The target is a PaaI family thioesterase from Bacteria.

Target sequence: MTELTTHIDPGSEDWPDFIKRHFGTVAFLRFMEVTVEETGPGTAVLSLPLRPEFANSYGIAHGGIAALFVDMAAGVALRTLKMTVVTVETTTTYLAPIPIEGVLRAEAQTLHQGRRILHAEVRLIAPDGVLAAVGRAIYTATGVDTGDYPARK

Starting binder, a 67-residue minibinder: SEERAERLRASMRRVLASERDLSDEERAGVEEMIEDLDAEGLAQALTFALLFGVDLRELVRAWRASR

Here is the predicted structure of the unmutated complex.
């Protein structure tokens, strides 16, 4: 088997900075800096460092940031289930203001794993421990036979 | 912390176990990476594997280049 050659520039950077620079959408990653902290079957915990750049005109984090973080957390939780899925709907209910300092925590879990329909719930926990938002995501599994997932197209 | 690192290693090993297309040599490389990284490195590797879908072989290549 032929080993793939990479042209990664080794440097004095630590691993987290190095890997961000070499994979994917570097600007987006630096802007968001989301980290997967823990997973289990159908579950995930993610962290998002809050920054002043997230502020809306009232000085709290823009709702769109929270909504995106919900989608990311639900997606990771579902990937732990080894299913090919397509998003049907995501919603975010805002319960308390999210500040622009500290770490926002997402706790995602699968609520329902049917043959075709999967539901996930996400709780966003503010740095002070308050439940700031709740999200729900509905996904459909692609393919009728769950034993043989189709290749991505 | 050491507890966090062990949870992250368990998560990375589940990702590795689900991978069908890796040779024995490639699996050994992923295991070596998992054992070498600290908690922060493991969290980043897991994030790229699960959130951004980066192939484990590419993660190992990046890890080796960074050593």
């Amino acid at each position: 088997m032929t080993e793939l050659t990479t042209h990664i520039d080794p440097g004095s950077e630590d691993w987290p900075d190095f890997i961000k620079r070499h994979f994917g959408t570097v600007a987006f990653l630096r802007f968001m800096e989301v980290t997967v902290e823990e997973t289990g079957p159908g579950t995930a915990v993610l962290s998002l460092p809050l920054r002043p750049e997230f502020a809306n005109s009232y000085g709290i984090a823009h709702g769109g940031i929270a909504a995106l973080f919900v989608d990311m957390a639900a997606g990771v939780a579902l990937r732990t289930l080894k299913m090919t899925v397509v998003t049907v709907e995501t919603t975010t209910t805002y319960l308390a203001p999210i500040p622009i300092e500290g770490v926002l925590r997402a706790e995602a879990q699968t609520l329902h794993q049917g043959r075709r329909i999967l539901h996930a719930e996400v709780r966003l926990i503010a740095p002070d421990g308050v439940l700031a938002a709740v999200g729900r995501a509905i996904y459909t599994a692609t393919g009728v036979d769950t034993g043989d997932y189709p290749a991505r197209k | 912390s050491e507890e966090r690192a062990e949870r992250l290693r368990a998560s990375m090993r589940r990702v590795l176990a689900s991978e069908r297309d890796l040779s024995d040599e490639e699996r050994a490389g992923v295991e070596e990476m998992i054992e070498d990284l600290d908690a922060e490195g493991l969290a980043q590797a897991l994030t790229f594997a699960l959130l951004f879908g980066v192939d484990l072989r590419e993660l190992v290549r990046a890890w080796r280049a960074s050593r």

Structures and outcomes alike are computed, not measured: the effect of each mutation is inferred from how well a structure prediction model rates the interface, and whether any of these designs really binds is unknown.

Q: Could you be kind and say whether, after L51Y, the binder is predicted to attach to the target better than the working design, which for now is the starting binder?

A: No, it is predicted to attach less well, so the starting binder remains the working design. L51 sits near the end of the binder's helix 3. The mutation swaps a compact, greasy side chain for a larger aromatic one carrying a hydroxyl. The model cannot place the binder on the target with confidence before or after, so no contacts are available to explain the drop.

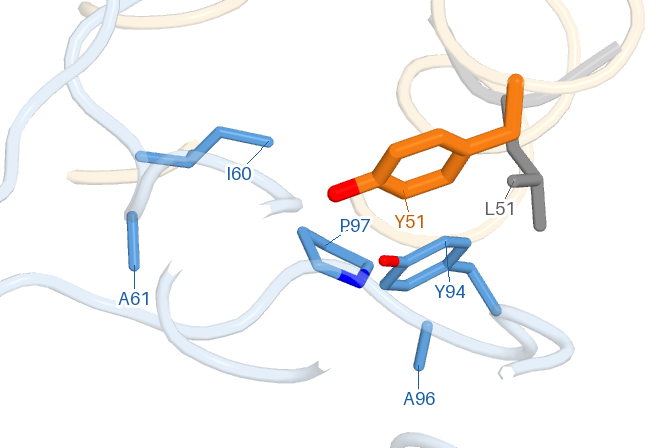
Close-up of L51Y, with the old side chain gray, the new one orange and target residues I60, A61, Y94, A96 and P97 blue; the old binder is laid onto the new pose. Each close-up shows one of several predicted models, with close polar atoms joined by dashes; some don't hold up in repeat predictions, and the text doesn't count them.

Q: Is the variant with S11N and A65M predicted to bind the target more strongly?

A: No, it appears comparable, and the working design is kept. S11 is on helix 1, where asparagine is a somewhat larger polar residue. A65 is on helix 4, close to the end of the chain, where methionine adds a long greasy side chain. Neither version is docked confidently, so the contacts cannot say whether the two mutations are each neutral or offset one another.

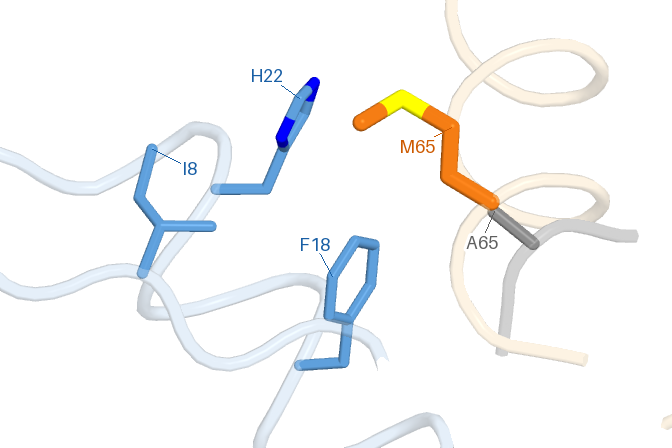
Close-up of A65M, with target residues I8, F18 and H22.

Q: Does Q44D compromise binding relative to the working design?

A: No, it is predicted to match it, but a match is not a gain, so Q44 stays. This position is in the first half of helix 3. Aspartate is shorter than glutamine and brings a negative charge. With no trustworthy placement for either version, it remains open whether that charge would ever come near the target.

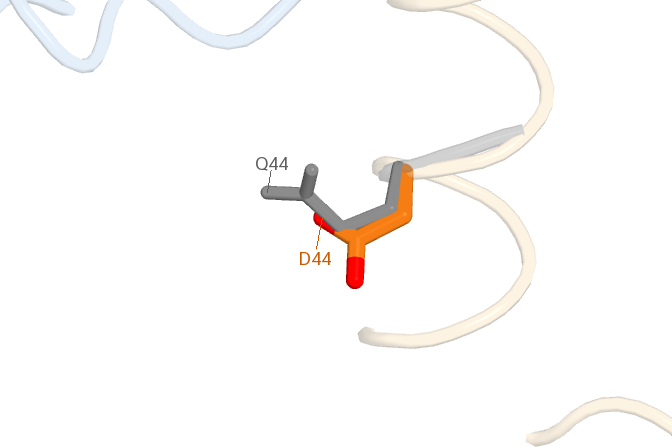
Close-up of Q44D, with the old binder laid onto the new pose and no target residue close enough to be drawn.

Q: Does the L51H variant show enhanced predicted affinity over the working design?

A: No, diminished, and L51 is retained. This is the same helix 3 position as in L51Y, now given a polar ring in place of leucine's greasy side chain. The loss may reflect a preference for a nonpolar residue here, but the binder's placement is still too uncertain for contacts to support that.

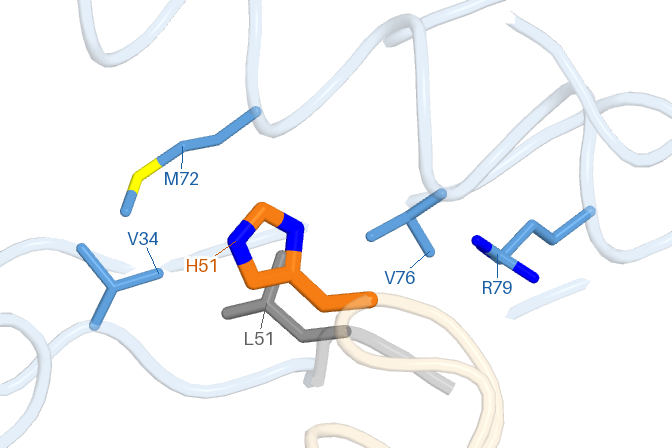
Close-up of L51H, with target residues V34, M72, V76 and R79.

Q: Could you be kind and say whether, after R7E and L51F, the binder is predicted to attach to the target better than before?

A: No, it is predicted to attach less well, and neither mutation is carried forward. R7E reverses a charge on helix 1, while L51F puts a larger, purely greasy ring on helix 3. The two arrive together, so the loss cannot be assigned to either one. The model offers no dependable contacts for either version.

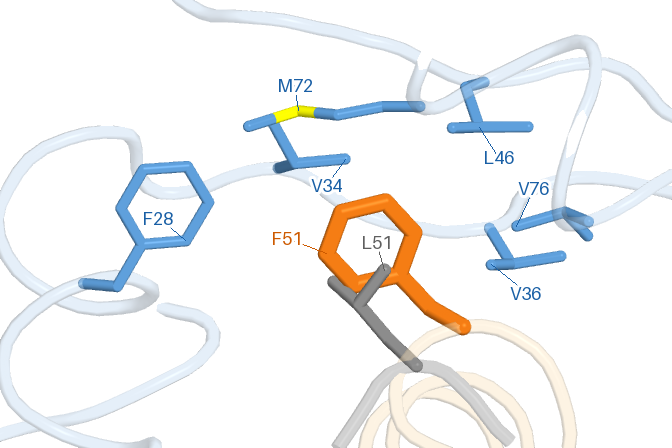
Close-up of L51F, with the target's F28, V34, V36, L46, M72 and V76.

Q: Is the A43T variant predicted to bind the target more strongly?

A: No, it appears comparable, so the working design does not change. A43 lies early in helix 3, and threonine is a little bulkier and adds a hydroxyl. The prediction is indifferent to the swap. Since the binding pose is unsettled both ways, nothing shows whether the hydroxyl finds a partner.

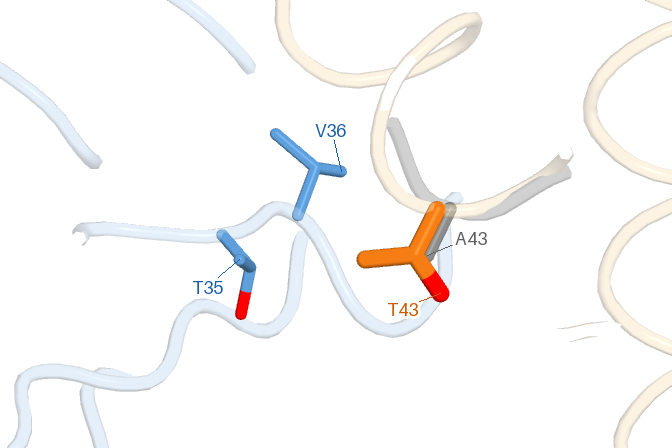
Close-up of A43T, with target residues T35 and V36.

Q: Does the pair A43V and Q44R compromise binding relative to the working design?

A: Yes, it is predicted to compromise it, and both residues revert. These neighbors on helix 3 become a branched greasy residue and a long, positively charged one. A43T and Q44D each left the prediction about level, so the two positions tolerate some change, but this pair is not tolerated. Which member is responsible is unknown, and without a reliable pose the contacts do not help.

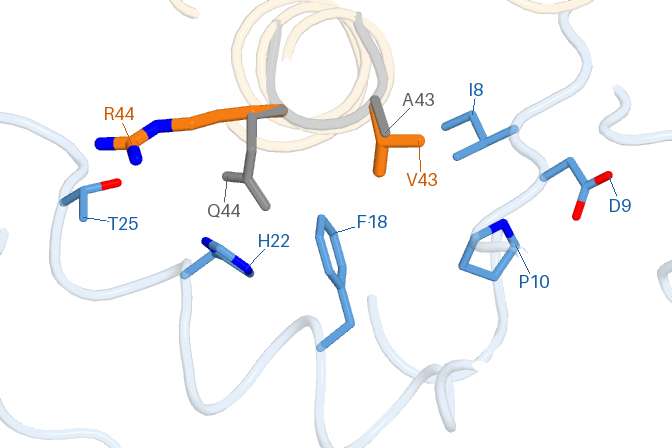
Close-up of A43V and Q44R, with the old binder laid onto the new pose and target residues I8, D9, P10, F18, H22 and T25.

Q: Does the L50M variant show enhanced predicted affinity over the working design?

A: Yes, greatly enhanced, and M50 becomes part of the working design. L50 is on helix 3, and before the swap its surroundings at the interface are unclear. Now the model settles on a confident pose, in which M50 lies against the target's R79 and T80 and its backbone hydrogen-bonds to R79. Methionine stays greasy but is more flexible than leucine, which may help it fit beside R79. That is only an inference, because there is no reliable earlier pose to compare.

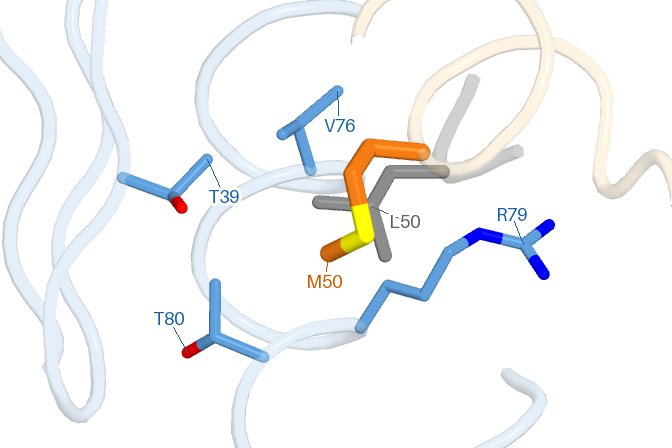
Close-up of L50M, with target residues T39, V76, R79 and T80.

Q: Could you be kind and say whether, after S11Q and T47K, the binder is predicted to attach to the target better than before?

A: No, it is predicted to attach far less well, so both mutations are dropped. In the working design, S11 on helix 1 rests against the target's E38 and T39, and its side chain hydrogen-bonds to the backbone of T39. T47 on helix 3 rests against V36 and hydrogen-bonds to that residue's backbone. Both replacements are larger, and the confident pose is lost. Two small, well-used side chains may simply have been outgrown, though the pair does not show which one matters more.

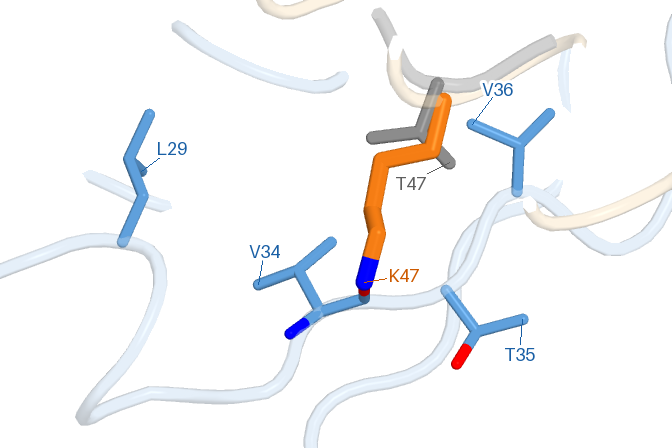
Close-up of T47K, with target residues L29, V34, T35 and V36.

Q: Is the G53E variant predicted to bind the target more strongly?

A: No, it appears to bind far more weakly, and G53 is kept. G53 is in the loop just after helix 3 and only grazes the target's R79. E53 makes more of that neighbor, lying against it and forming a salt bridge, as opposite charges should. Yet the whole binder shifts on the target. The likely reading is that one new charge pair does not repay what the shift disturbs.

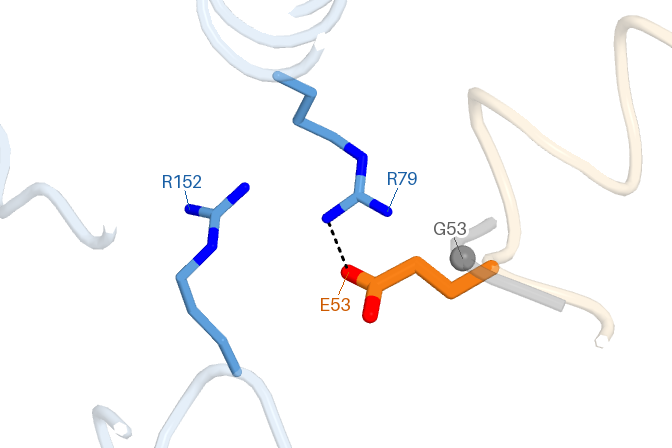
Close-up of G53E, with target residues R79 and R152.

Q: Does S66F compromise binding relative to the working design?

A: No, it is predicted to be an improvement, and F66 is carried forward. S66 is next to last in the chain, at the end of helix 4, where it touches only the target's F18. F66 covers D14, W15 and F18. A large aromatic side chain probably suits this spot because two of those three neighbors are aromatic themselves.

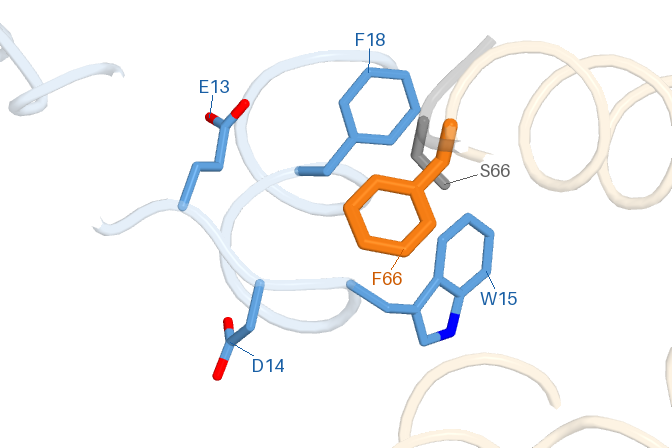
Close-up of S66F, with target residues E13, D14, W15 and F18.

Q: Does the variant with R4E and A62G show enhanced predicted affinity over the working design?

A: No, strongly diminished, so R4 and A62 both stay. R4, on helix 1, forms a salt bridge with the target's E37. A62, on helix 4, nestles against W15, H22 and F23. The confident pose disappears with the double change. Glutamate cannot pair with E37, since both are negative, and glycine gives up alanine's small greasy contact. Either loss could contribute, and their shares cannot be separated.

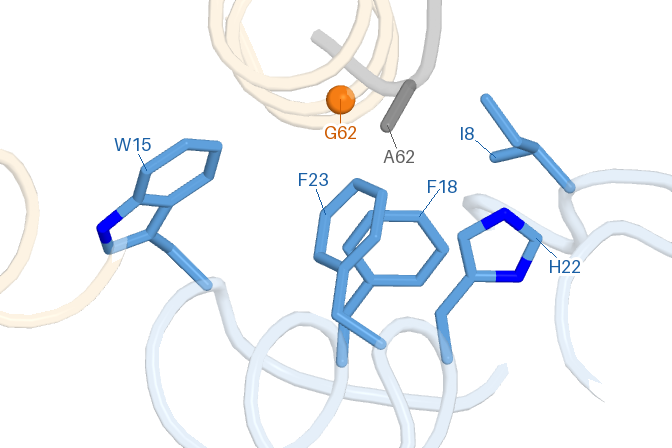
Close-up of A62G, with target residues I8, W15, F18, H22 and F23.

Q: Could you be kind and say whether, after T47V, the binder is predicted to attach to the target better than before?

A: No, it is predicted to attach far less well, and T47 is kept. As seen earlier, T47 touches V36 on the target and hydrogen-bonds to its backbone through the side chain. Valine has nearly the same size and shape but no hydroxyl, so it cannot make that bond. Here the mutation stands alone, and the confident pose still vanishes, which suggests that the hydrogen bond matters more than greasy contact.

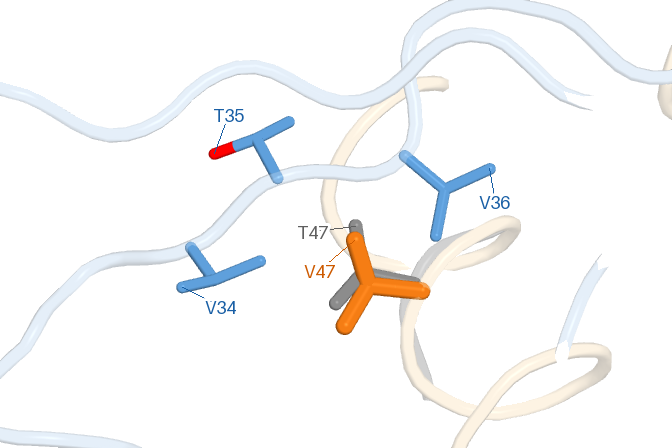
Close-up of T47V, with the variant laid onto the earlier design's pose and target residues V34, T35 and V36.

Q: Is the R7E variant predicted to bind the target more strongly?

A: No, it appears to bind more weakly, and R7 remains. R7 is on helix 1 and makes only slight contact with the target's E38. E7 brings a negative charge close to that negative residue, and repulsion between them is the probable cost. The earlier pairing of R7E with L51F was also predicted to be worse, which is consistent with this result.

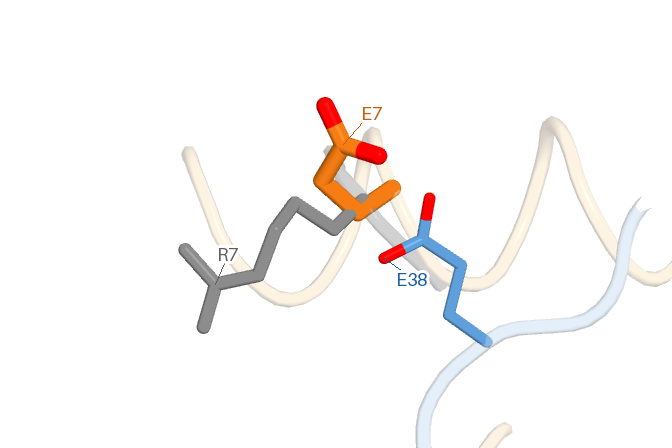
Close-up of R7E, with target residue E38.

Q: Does F66L compromise binding relative to the working design?

A: Yes, it is predicted to compromise it, so F66 holds its place. F66 covers the target's D14, W15 and F18 from the end of helix 4. L66 loses all three and only brushes the target's L4 and I8. Leucine is greasy too, but smaller and not aromatic, so greasiness alone does not seem to be enough here.

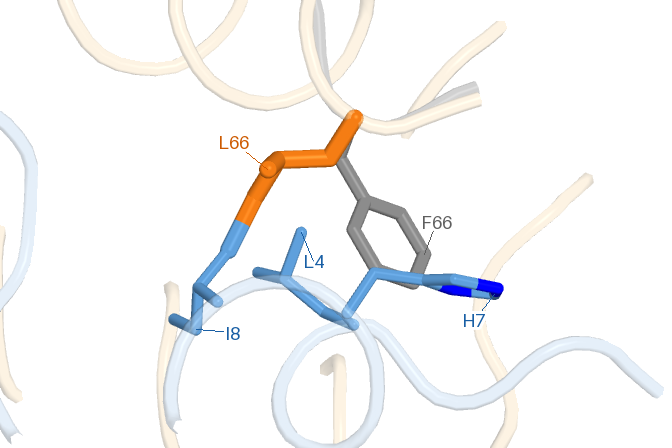
Close-up of F66L, with the old binder laid onto the new pose and the target's L4, H7 and I8.

Q: Does the variant with L46H and F52Q show enhanced predicted affinity over the working design?

A: Yes, enhanced, and both mutations join the working design. On helix 3, L46 touches only V36, whereas H46 reaches V36, E38 and T39 and hydrogen-bonds to T39 and to the backbone of V36. At the end of the same helix, F52 lies against T25 and L29. Q52 keeps L29, gives up T25 and hydrogen-bonds to the backbone of G24. M50 also gains V36 and T39, while R14 loses its packing on G40 and L51 its contact with V76. The likely benefit is new polar bonding, but the two mutations are not tested apart.

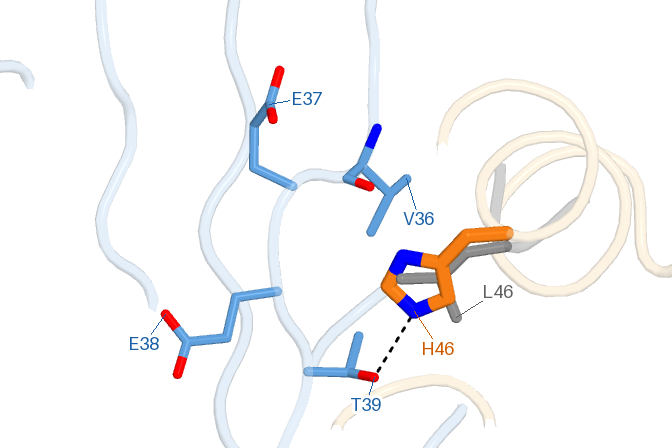
Close-up of L46H, with target residues V36, E37, E38 and T39.

The best design overall is this last one, which carries L46H, L50M, F52Q and S66F and is predicted to be far better than the starting binder.

Final sequence: SEERAERLRASMRRVLASERDLSDEERAGVEEMIEDLDAEGLAQAHTFAMLQGVDLRELVRAWRAFR

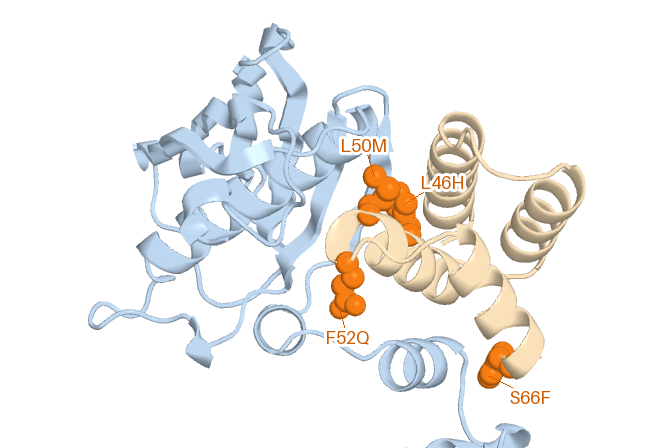
The whole final complex, with the target pale blue, the binder pale orange and the side chains that differ from the start shown as orange spheres.

Q: What does this target want from a binder?

A: The predictions favor three kinds of contact. Along the target's strand residues T35 to T39, they favor modest polar side chains on the binder that can bond to the backbone. T47 is the clearest case: valine alone is predicted to undo the pose, and lysine fails too, though alongside S11Q. S11 and H46 work in the same region, with H46 tested only together with Q52.

Around the target's W15, F18, H22 and F23, they favor greasy and aromatic contact. F48, L59, A62, W63 and F66 supply it, and at position 66 phenylalanine is predicted to beat both serine and leucine. Near R79 and T80, M50 is the choice that brings a confident pose. L51, which rests on L29, V34 and M72 in the final model, is best left alone: tyrosine and histidine are each predicted to be worse, and so is phenylalanine in company with R7E.

Charge should oppose charge. R4 pairs with the target's E37, and E19 with K82. Negative residues on the side of helix 1 facing E37 and E38 are best avoided, as R7E shows by itself and R4E suggests in combination. An attractive charge pair is still no guarantee, since G53E gains one with R79 and is predicted to lose far more than it wins.